A binder for this site on a Rieske domain-containing protein from Bacteroidota had to satisfy two kinds of chemistry at once. Leucine, valine and tyrosine side chains offered nonpolar surface to cover, but they lay among carboxylates, amides and backbone groups that are costly to take out of water without a polar partner.

Target sequence: MFYVTYNMINMKYIKVLPLLILFLSCKKTDNFPEYPVVLEFNITAAAPELAALNSYKEFTKPANINQRLGLGGILIFHTVEDKFYAFDMACPYEVKAETKVHCNNLGVVVCDSCRSQFYVGDGTGFVQKGQSKNPLKKYTVYYDASRGNILVTN

Starting binder, a 70-residue minibinder: MREVKRLARILISIAEKRGSKNRRIRVLVEKIKEALSIIDESDDDDDDDDNEQVLMMMMRQLMRLLMKAN

Here is the predicted structure of the unmutated complex.
Amino acid sequence: MFYVTYNMINMKYIKVLPLLILFLSCKKTDNFPEYPVVLEFNITAAAPELAALNSYKEFTKPANINQRLGLGGILIFHTVEDKFYAFDMACPYEVKAETKVHCNNLGVVVCDSCRSQFYVGDGTGFVQKGQSKNPLKKYTVYYDASRGNILVTN
Amino acid sequence: MREVKRLARILISIAEKRGSKNRRIRVLVEKIKEALSIIDESDDDDDDDDNEQVLMMMMRQLMRLLMKAN
Repeated sequence: MFYVTYNMINMKYIKVLPLLILFLSCKKTDNFPEYPVVLEFNITAAAPELAALNSYKEFTKPANINQRLGLGGILIFHTVEDKFYAFDMACPYEVKAETKVHCNNLGVVVCDSCRSQFYVGDGTGFVQKGQSKNPLKKYTVYYDASRGNILVTN
Repeated sequence: MREVKRLARILISIAEKRGSKNRRIRVLVEKIKEALSIIDESDDDDDDDDNEQVLMMMMRQLMRLLMKAN
């Protein structure tokens, strides 16, 4: 009796796997240009506000010649789940370096121009409202907890 | 909106009863309360839709944290 129930659960997952593969075959339209991202810093030394849960920092000007901040700058969010996420600050609808999004204390990100809204509190950057068809452009974050260092890269 | 606010207050009550010693849950509960305060002060219907979506996402986050904190 339990084997039959267990097998039915496994067959359900097996059916979902082929559907996920088919979705990977669908072309995702994304006009966001791939500019280099290299942003490395120590939290305590350069961004102590990021130590708190549900906190954020916007990086719009390179601190040195080695920093690369993508198209519009880098927004880093420290979620209540104690994870760091990074997003490009150029609005994904406008796709211009000068048309930026800005984060608030609730983890809501708003484009100044088209007023599209995105949620970063859960680390997704998904569209909540407005004209944007695409989420915020997301970048890889490496966090070294032993030293308190963050590396953001694409 | 009224039903989402009611559900949020119920969820806050559950979280404060069962998860009050978890720092991550406490921080998120305070942010949900902050969002509710903003919604209660707003009479603009356009802002209600925006705030409702954010509130629902925060509630989903809180439910996930509560399920992990056994």

All structures and binding effects described here were computed, not measured.

The binder's second helix lay across the target's Leu53, Asn54, Val80 and Leu106 and reached Asp82. Its third helix met the target's Val108, Tyr119 and Gly121 and formed salt bridges with Glu81 and Lys129. Each round altered the best design so far and was judged against it.

With R23I and R24M applied in the first round, predicted binding was reduced. On the binder's second helix, Arg23 had rested against the target's Leu53, while Arg24 had touched Val80 and Glu81 and paired with Asp82. The variant could not be placed reliably. Removing two positive charges beside an acidic loop was a plausible cause, though the mutations were not separated.

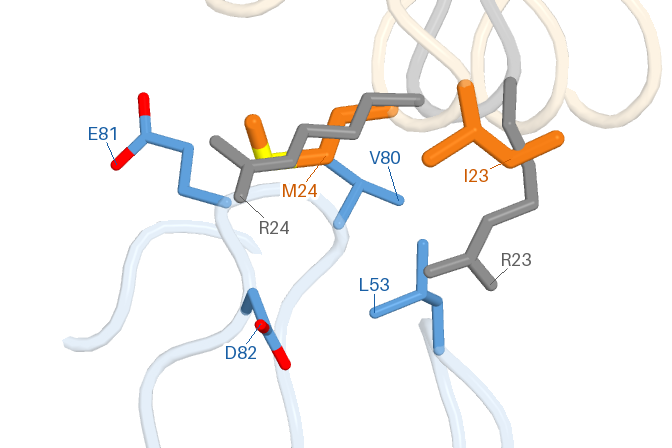
R23I and R24M near the target's Leu53, Val80, Glu81 and Asp82, with old side chains gray, new ones orange and target residues blue. The close-ups each come from a single predicted structure, whose polar contacts are dashed; the discussion ignores those that don't recur across predictions.

Following Q61N, the modelled complex showed severely impaired binding. From the third helix, the binder's Gln61 had hydrogen-bonded to the target's Tyr119 and the backbone of Gly121, and had touched Asp122. No dependable binding geometry emerged for the variant. Asparagine has the same amide on a chain one methylene shorter, which suggested that reach mattered here.

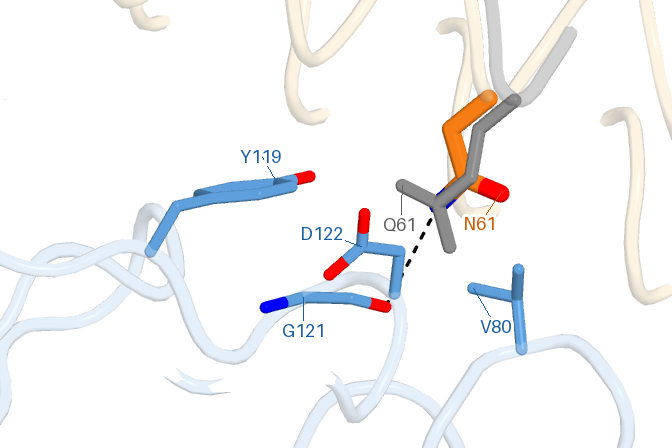
Q61N beside the target's Val80, Tyr119, Gly121 and Asp122.

The next round introduced L28A, which was predicted to bind far more tightly than the best design so far. Alanine, on the second helix, still touched the target's Val80, as leucine had. The binder's Gln61 now reached Val80 too, and its Ile38 met Leu106, although its Met58 drew away from Tyr119. The smaller side chain probably let the helices settle more closely around Val80. L28A was carried forward.

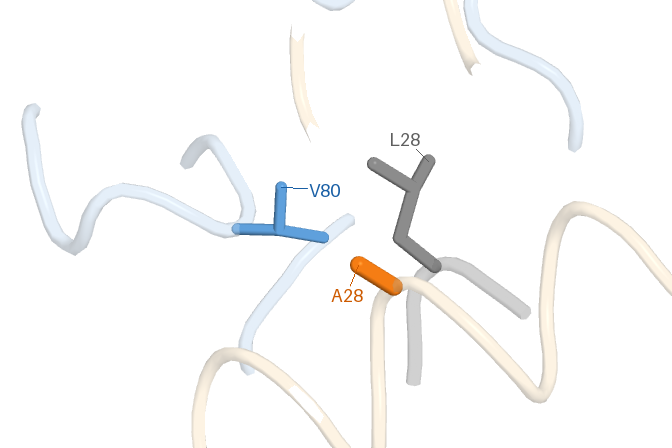
L28A facing the target's Val80.

With R23F, V54M and Q61H applied, binding was expected to fall sharply. The binder's Arg23 had by now been touching the target's Leu53 and pairing with Asp82, and Val54, on the third helix, had lain against Val108 and Tyr119. The variant's placement was uncertain. Exchanging the amide of the binder's Gln61 for a ring was a natural suspect after Q61N, but any of the three could have contributed.

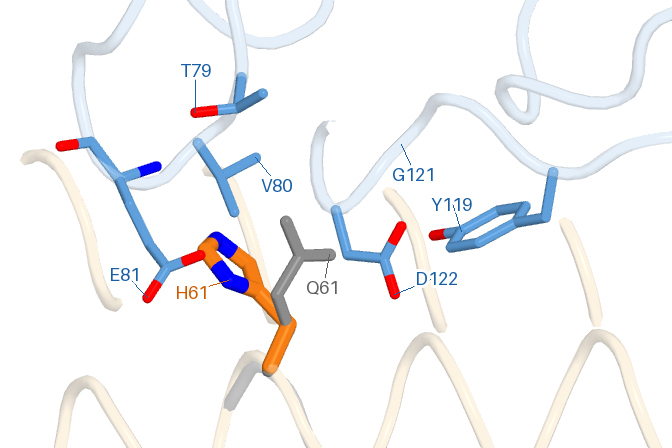
Q61H near the target's Val80, Tyr119, Gly121 and Asp122, with the variant overlaid on the earlier design's pose.

Following I38Y and V54E, predicted binding was badly impaired. Both binder residues had covered nonpolar surface, Ile38 on the target's Leu106 and Val54 on Val108 and Tyr119. A bulky phenol may have crowded the first patch, or a carboxylate may have been poorly solvated at the second. Without a credible model of the complex, neither idea could be checked.

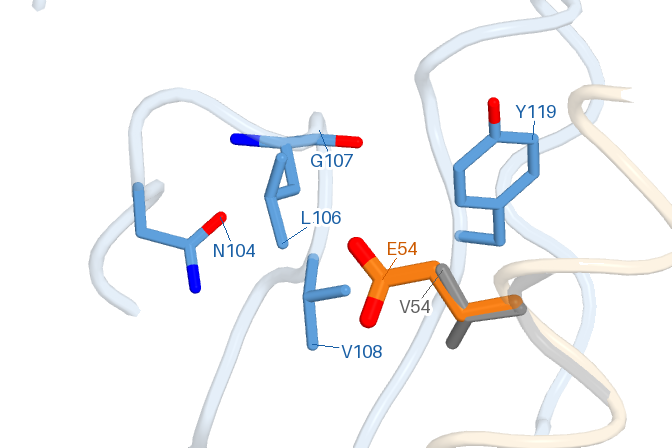
V54E near the target's Leu106, Val108 and Tyr119, with the variant superimposed on the earlier pose.

A variant carrying I38E and R64E was predicted to be much looser than the best design so far. It put a charge where the binder's Ile38 had met the target's Leu106, and reversed the charge of Arg64, the third-helix partner of the target's Glu81. Its position on the target was unresolved, but lost nonpolar contact and repulsion between acids were both reasonable explanations.

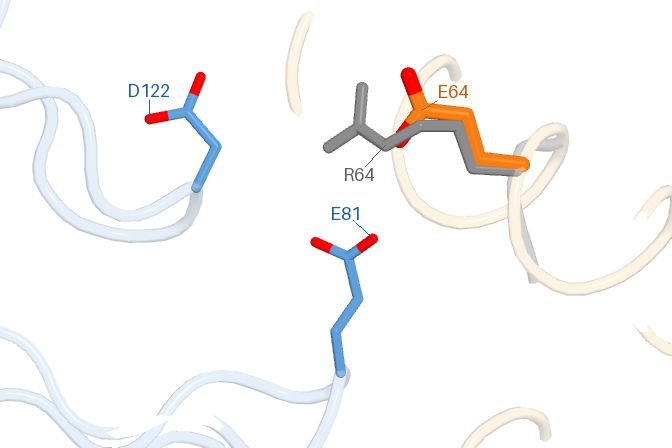
R64E near the target's Glu81 and Asp122, with the variant placed in the earlier pose.

With I38K, M58L and K68A applied, computed binding was greatly reduced. Lysine only grazed the target's Asn104 and Leu106, where isoleucine had sat firmly on Leu106. On the third helix, Leu58 was as marginal as methionine had been, and Ala68 gave up a faint contact with the target's Glu81. The binder's Ala28 also left Val80. All three variants that replaced Ile38 had fared poorly, hinting at a need for aliphatic contact there, though each carried other mutations.

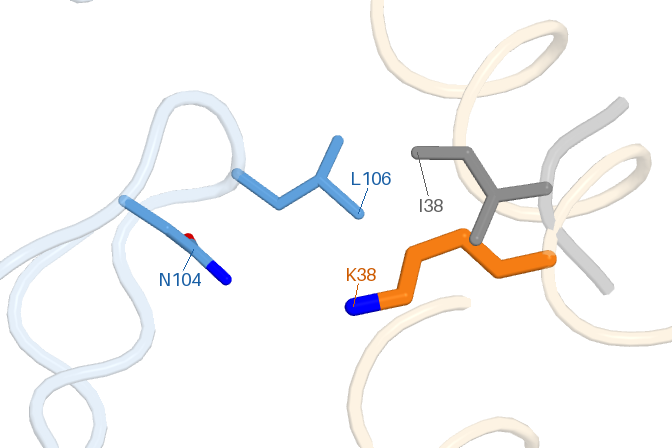
I38K beside the target's Asn104 and Leu106.

Following R23N, E34T and V54F, the complex showed a large loss of predicted binding. The mutations removed the binder's Arg23 from the target's Asp82, shortened the second-helix residue Glu34 that had lain on Leu106, and put a ring where valine had fitted against Val108 and Tyr119. Crowding by phenylalanine was conceivable, but the model settled on no trustworthy arrangement.

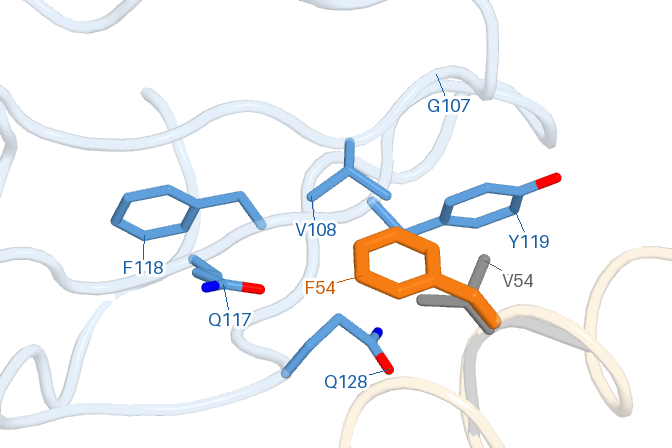
V54F near the target's Val108, Tyr119 and Gln128, with the variant overlaid on the earlier pose.

D50E came next, and its predicted binding was about the same as that of the best design so far. The third-helix aspartate had formed a salt bridge with the target's Lys129. Glutamate kept the contact but lost the bridge, which the binder's Asp47 took over. One acid could apparently stand in for another, and the mutation was not retained.

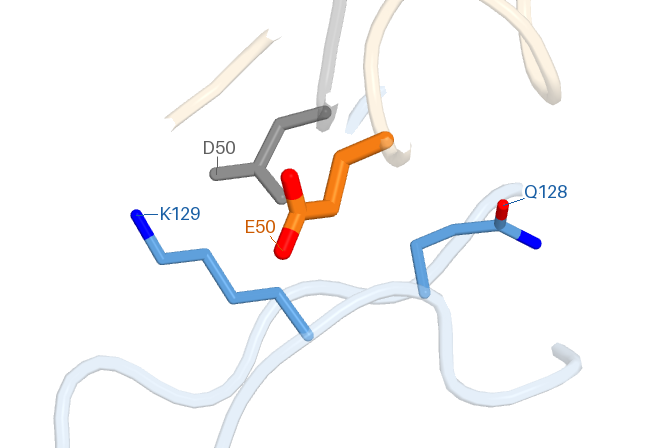
D50E beside the target's Gln128 and Lys129.

With R24K, K31L and V54I applied, predicted binding was enhanced. The binder's Lys24 stayed against the target's Leu53, Glu81 and Asp82, without arginine's salt bridge or its contact with Val80. On the same helix, Leu31 kept lysine's contact with Asn54 and added Leu106, while Ile54 held Tyr119 but left Val108. Elsewhere, the binder's Met58 gained Leu106, Asp47 paired with Lys129, and Gln61 lost its hydrogen bond to Tyr119. Better nonpolar cover of Leu106 may have outweighed the polar losses, though no single mutation could be credited. All three were kept.

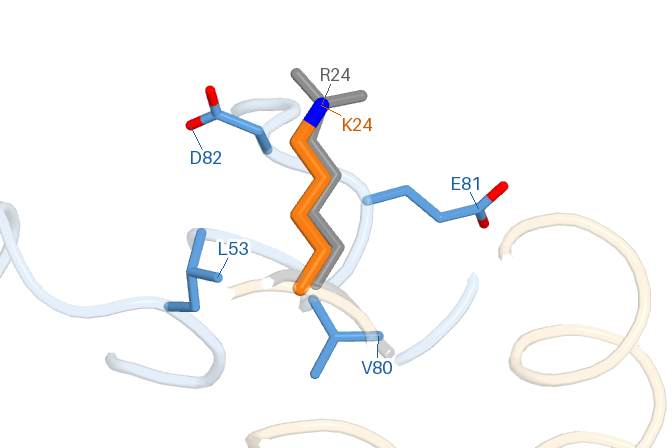
R24K near the target's Leu53, Val80, Glu81 and Asp82.

Following E34R and D50A, the modelled complex showed improved binding. Like glutamate, the binder's Arg34 lay on the target's Leu106, but it also touched Asn105 and hydrogen-bonded to its backbone. Ala50 traded the salt bridge with Lys129 for contact with the target's Gln128, which Ile54 now reached as well. With the binder's Asp47 still serving Lys129, a second acid may have been unnecessary. The pair was carried forward, their separate contributions unknown.

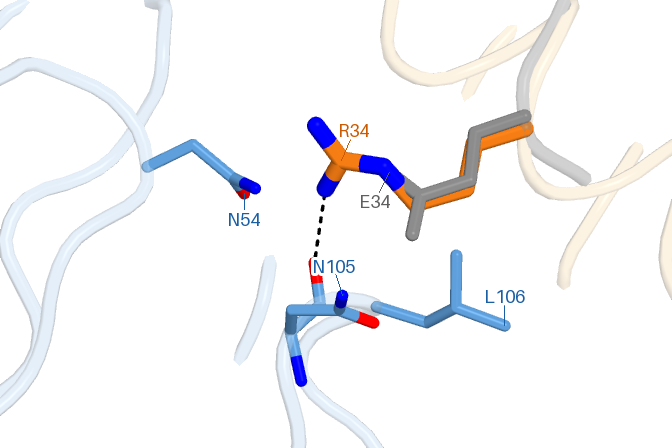
E34R beside the target's Asn54, Asn105 and Leu106.

The combination of R34L and A35M was computed to be essentially indistinguishable from the best design so far. Leucine kept the contact with the target's Leu106 but lost the hydrogen bond to Asn105, while the adjacent methionine lay against Leu106, which alanine had only brushed. Either these changes offset each other or neither mattered much. They were not adopted.

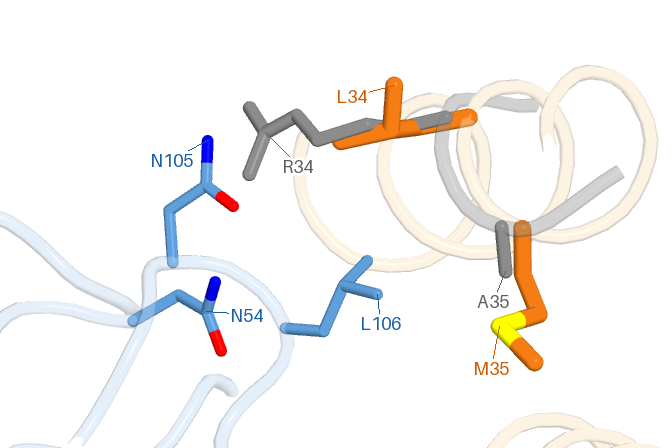
R34L and A35M near the target's Asn54, Asn105 and Leu106.

With R23I applied alone, predicted binding was maintained. Isoleucine touched the target's Leu53 as arginine had, and the binder's Val27 gained contact with Val80. Position 23 thus seemed to need no charge in this design. That cast some suspicion on R24M in the first round, although the surrounding sequence had since changed. Arg23 stayed.

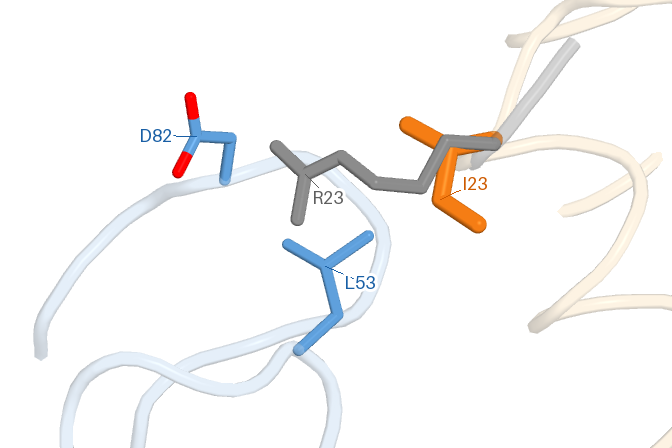
R23I near the target's Leu53 and Asp82.

Following Q61F, computed binding was severely impaired. Phenylalanine touched the target's Val80 and Glu81 but could not reproduce glutamine's hydrogen bond to the Gly121 backbone. The binder's Ala28 also lost Val80, and its Ile54 lost Gln128, as though the ring had wedged the surfaces apart. Together with Q61N, this suggested that the position required both polarity and the right length.

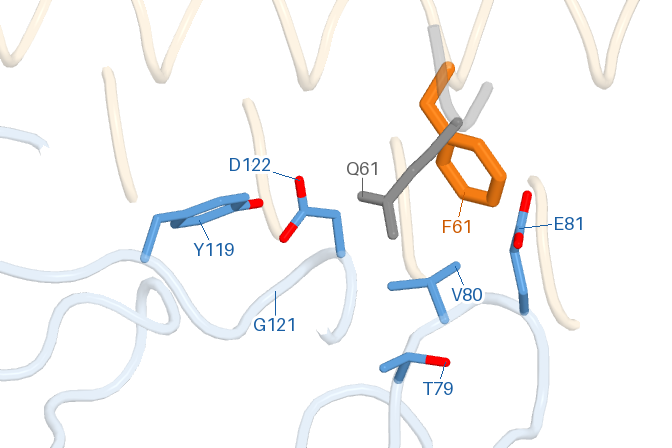
Q61F among the target's Val80, Glu81, Tyr119 and Gly121.

R6K, tried next, was expected to bind about as well as the best design so far. Neither arginine nor lysine at this position on the binder's first helix made lasting contact with the target, and the charge was conserved. The mutation was set aside.

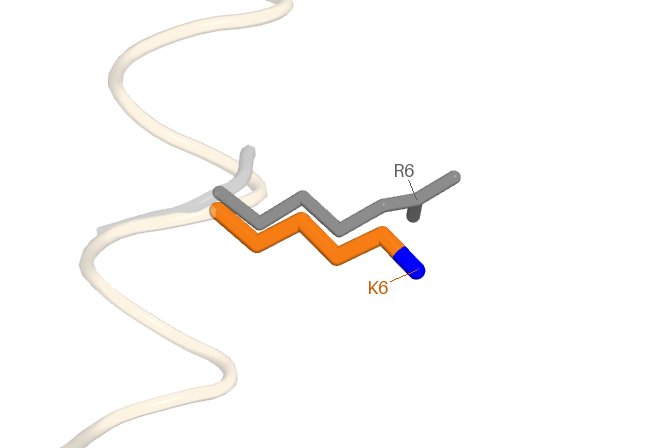
R6K, with no target residue close enough to be drawn.

With A28L, D47N and R64M applied, predicted binding dropped steeply. The restored leucine touched the target's Val80, but the binder's Gln61 no longer did. Asn47 offered the target's Lys129 a hydrogen bond in place of a salt bridge, and Met64 lost hold of Glu81 altogether. Renewed crowding at position 28 fitted the earlier effect of L28A, though the lost ion pairs could have shared the blame.

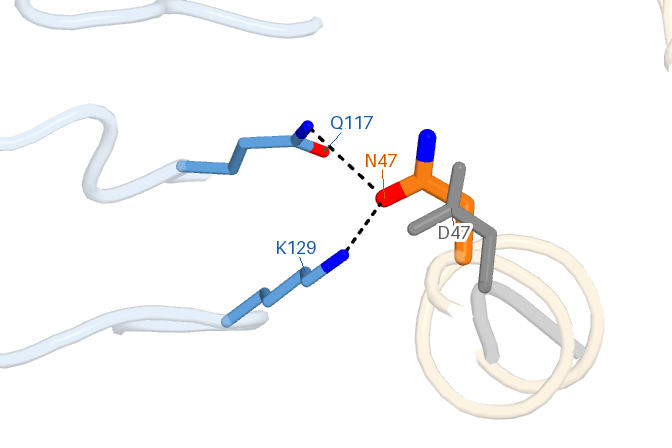
D47N beside the target's Gln117 and Lys129.

Following R2K, R34E and A69L, the modelled complex showed essentially unchanged binding. The binder's positions 2 and 69, near its two ends, stayed clear of the target. Glu34 remained on the target's Leu106 but lost Asn105. The hydrogen bond from Arg34 therefore looked dispensable, hinting that D50A had contributed to their joint gain. None of these mutations was kept.

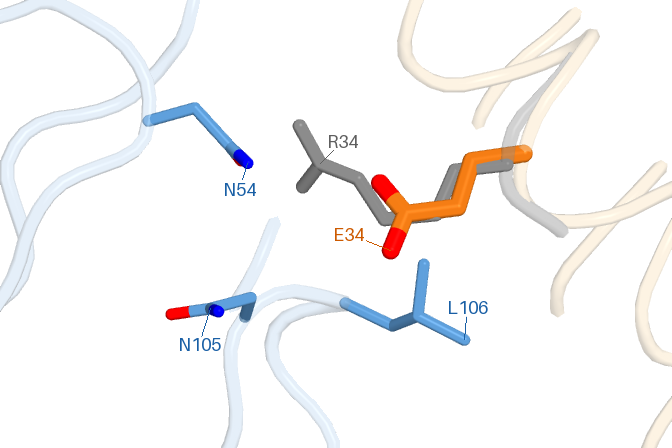
R34E near the target's Asn54, Asn105 and Leu106.

The best design overall carried R24K, L28A, K31L, E34R, D50A and V54I. Its interface was modelled with confidence, and it was predicted to bind far better than the starting design.

Final sequence: MREVKRLARILISIAEKRGSKNRKIRVAVELIKRALSIIDESDDDDDDDANEQILMMMMRQLMRLLMKAN

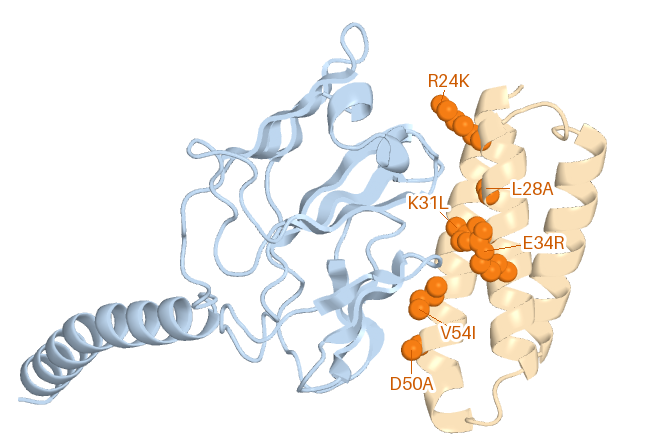
The final complex, with the target pale blue, the binder pale orange and side chains that differ from the start as orange spheres.

The predictions most clearly favored two features near the target's Val80: a small residue at binder position 28, and a glutamine at 61 able to reach the Gly121 backbone. On evidence from combined mutations, they also favored aliphatic side chains at binder positions 31 and 38 around the target's Leu106, isoleucine or valine at 54 against Tyr119, and alanine at 50 beside Gln128. The better designs kept complementary charges around these contacts, with the binder's Lys24 near Asp82, Arg64 opposite Glu81 and Asp47 opposite Lys129. Positions 23 and 34 accepted charged or aliphatic side chains that still covered the target's Leu53 and Leu106, respectively. The predictions argued against leucine at 28 and a shorter or aromatic residue at 61, and, less certainly, against charge or aromatic bulk at 38 and 54 and loss of the positive charge at 24 or 64.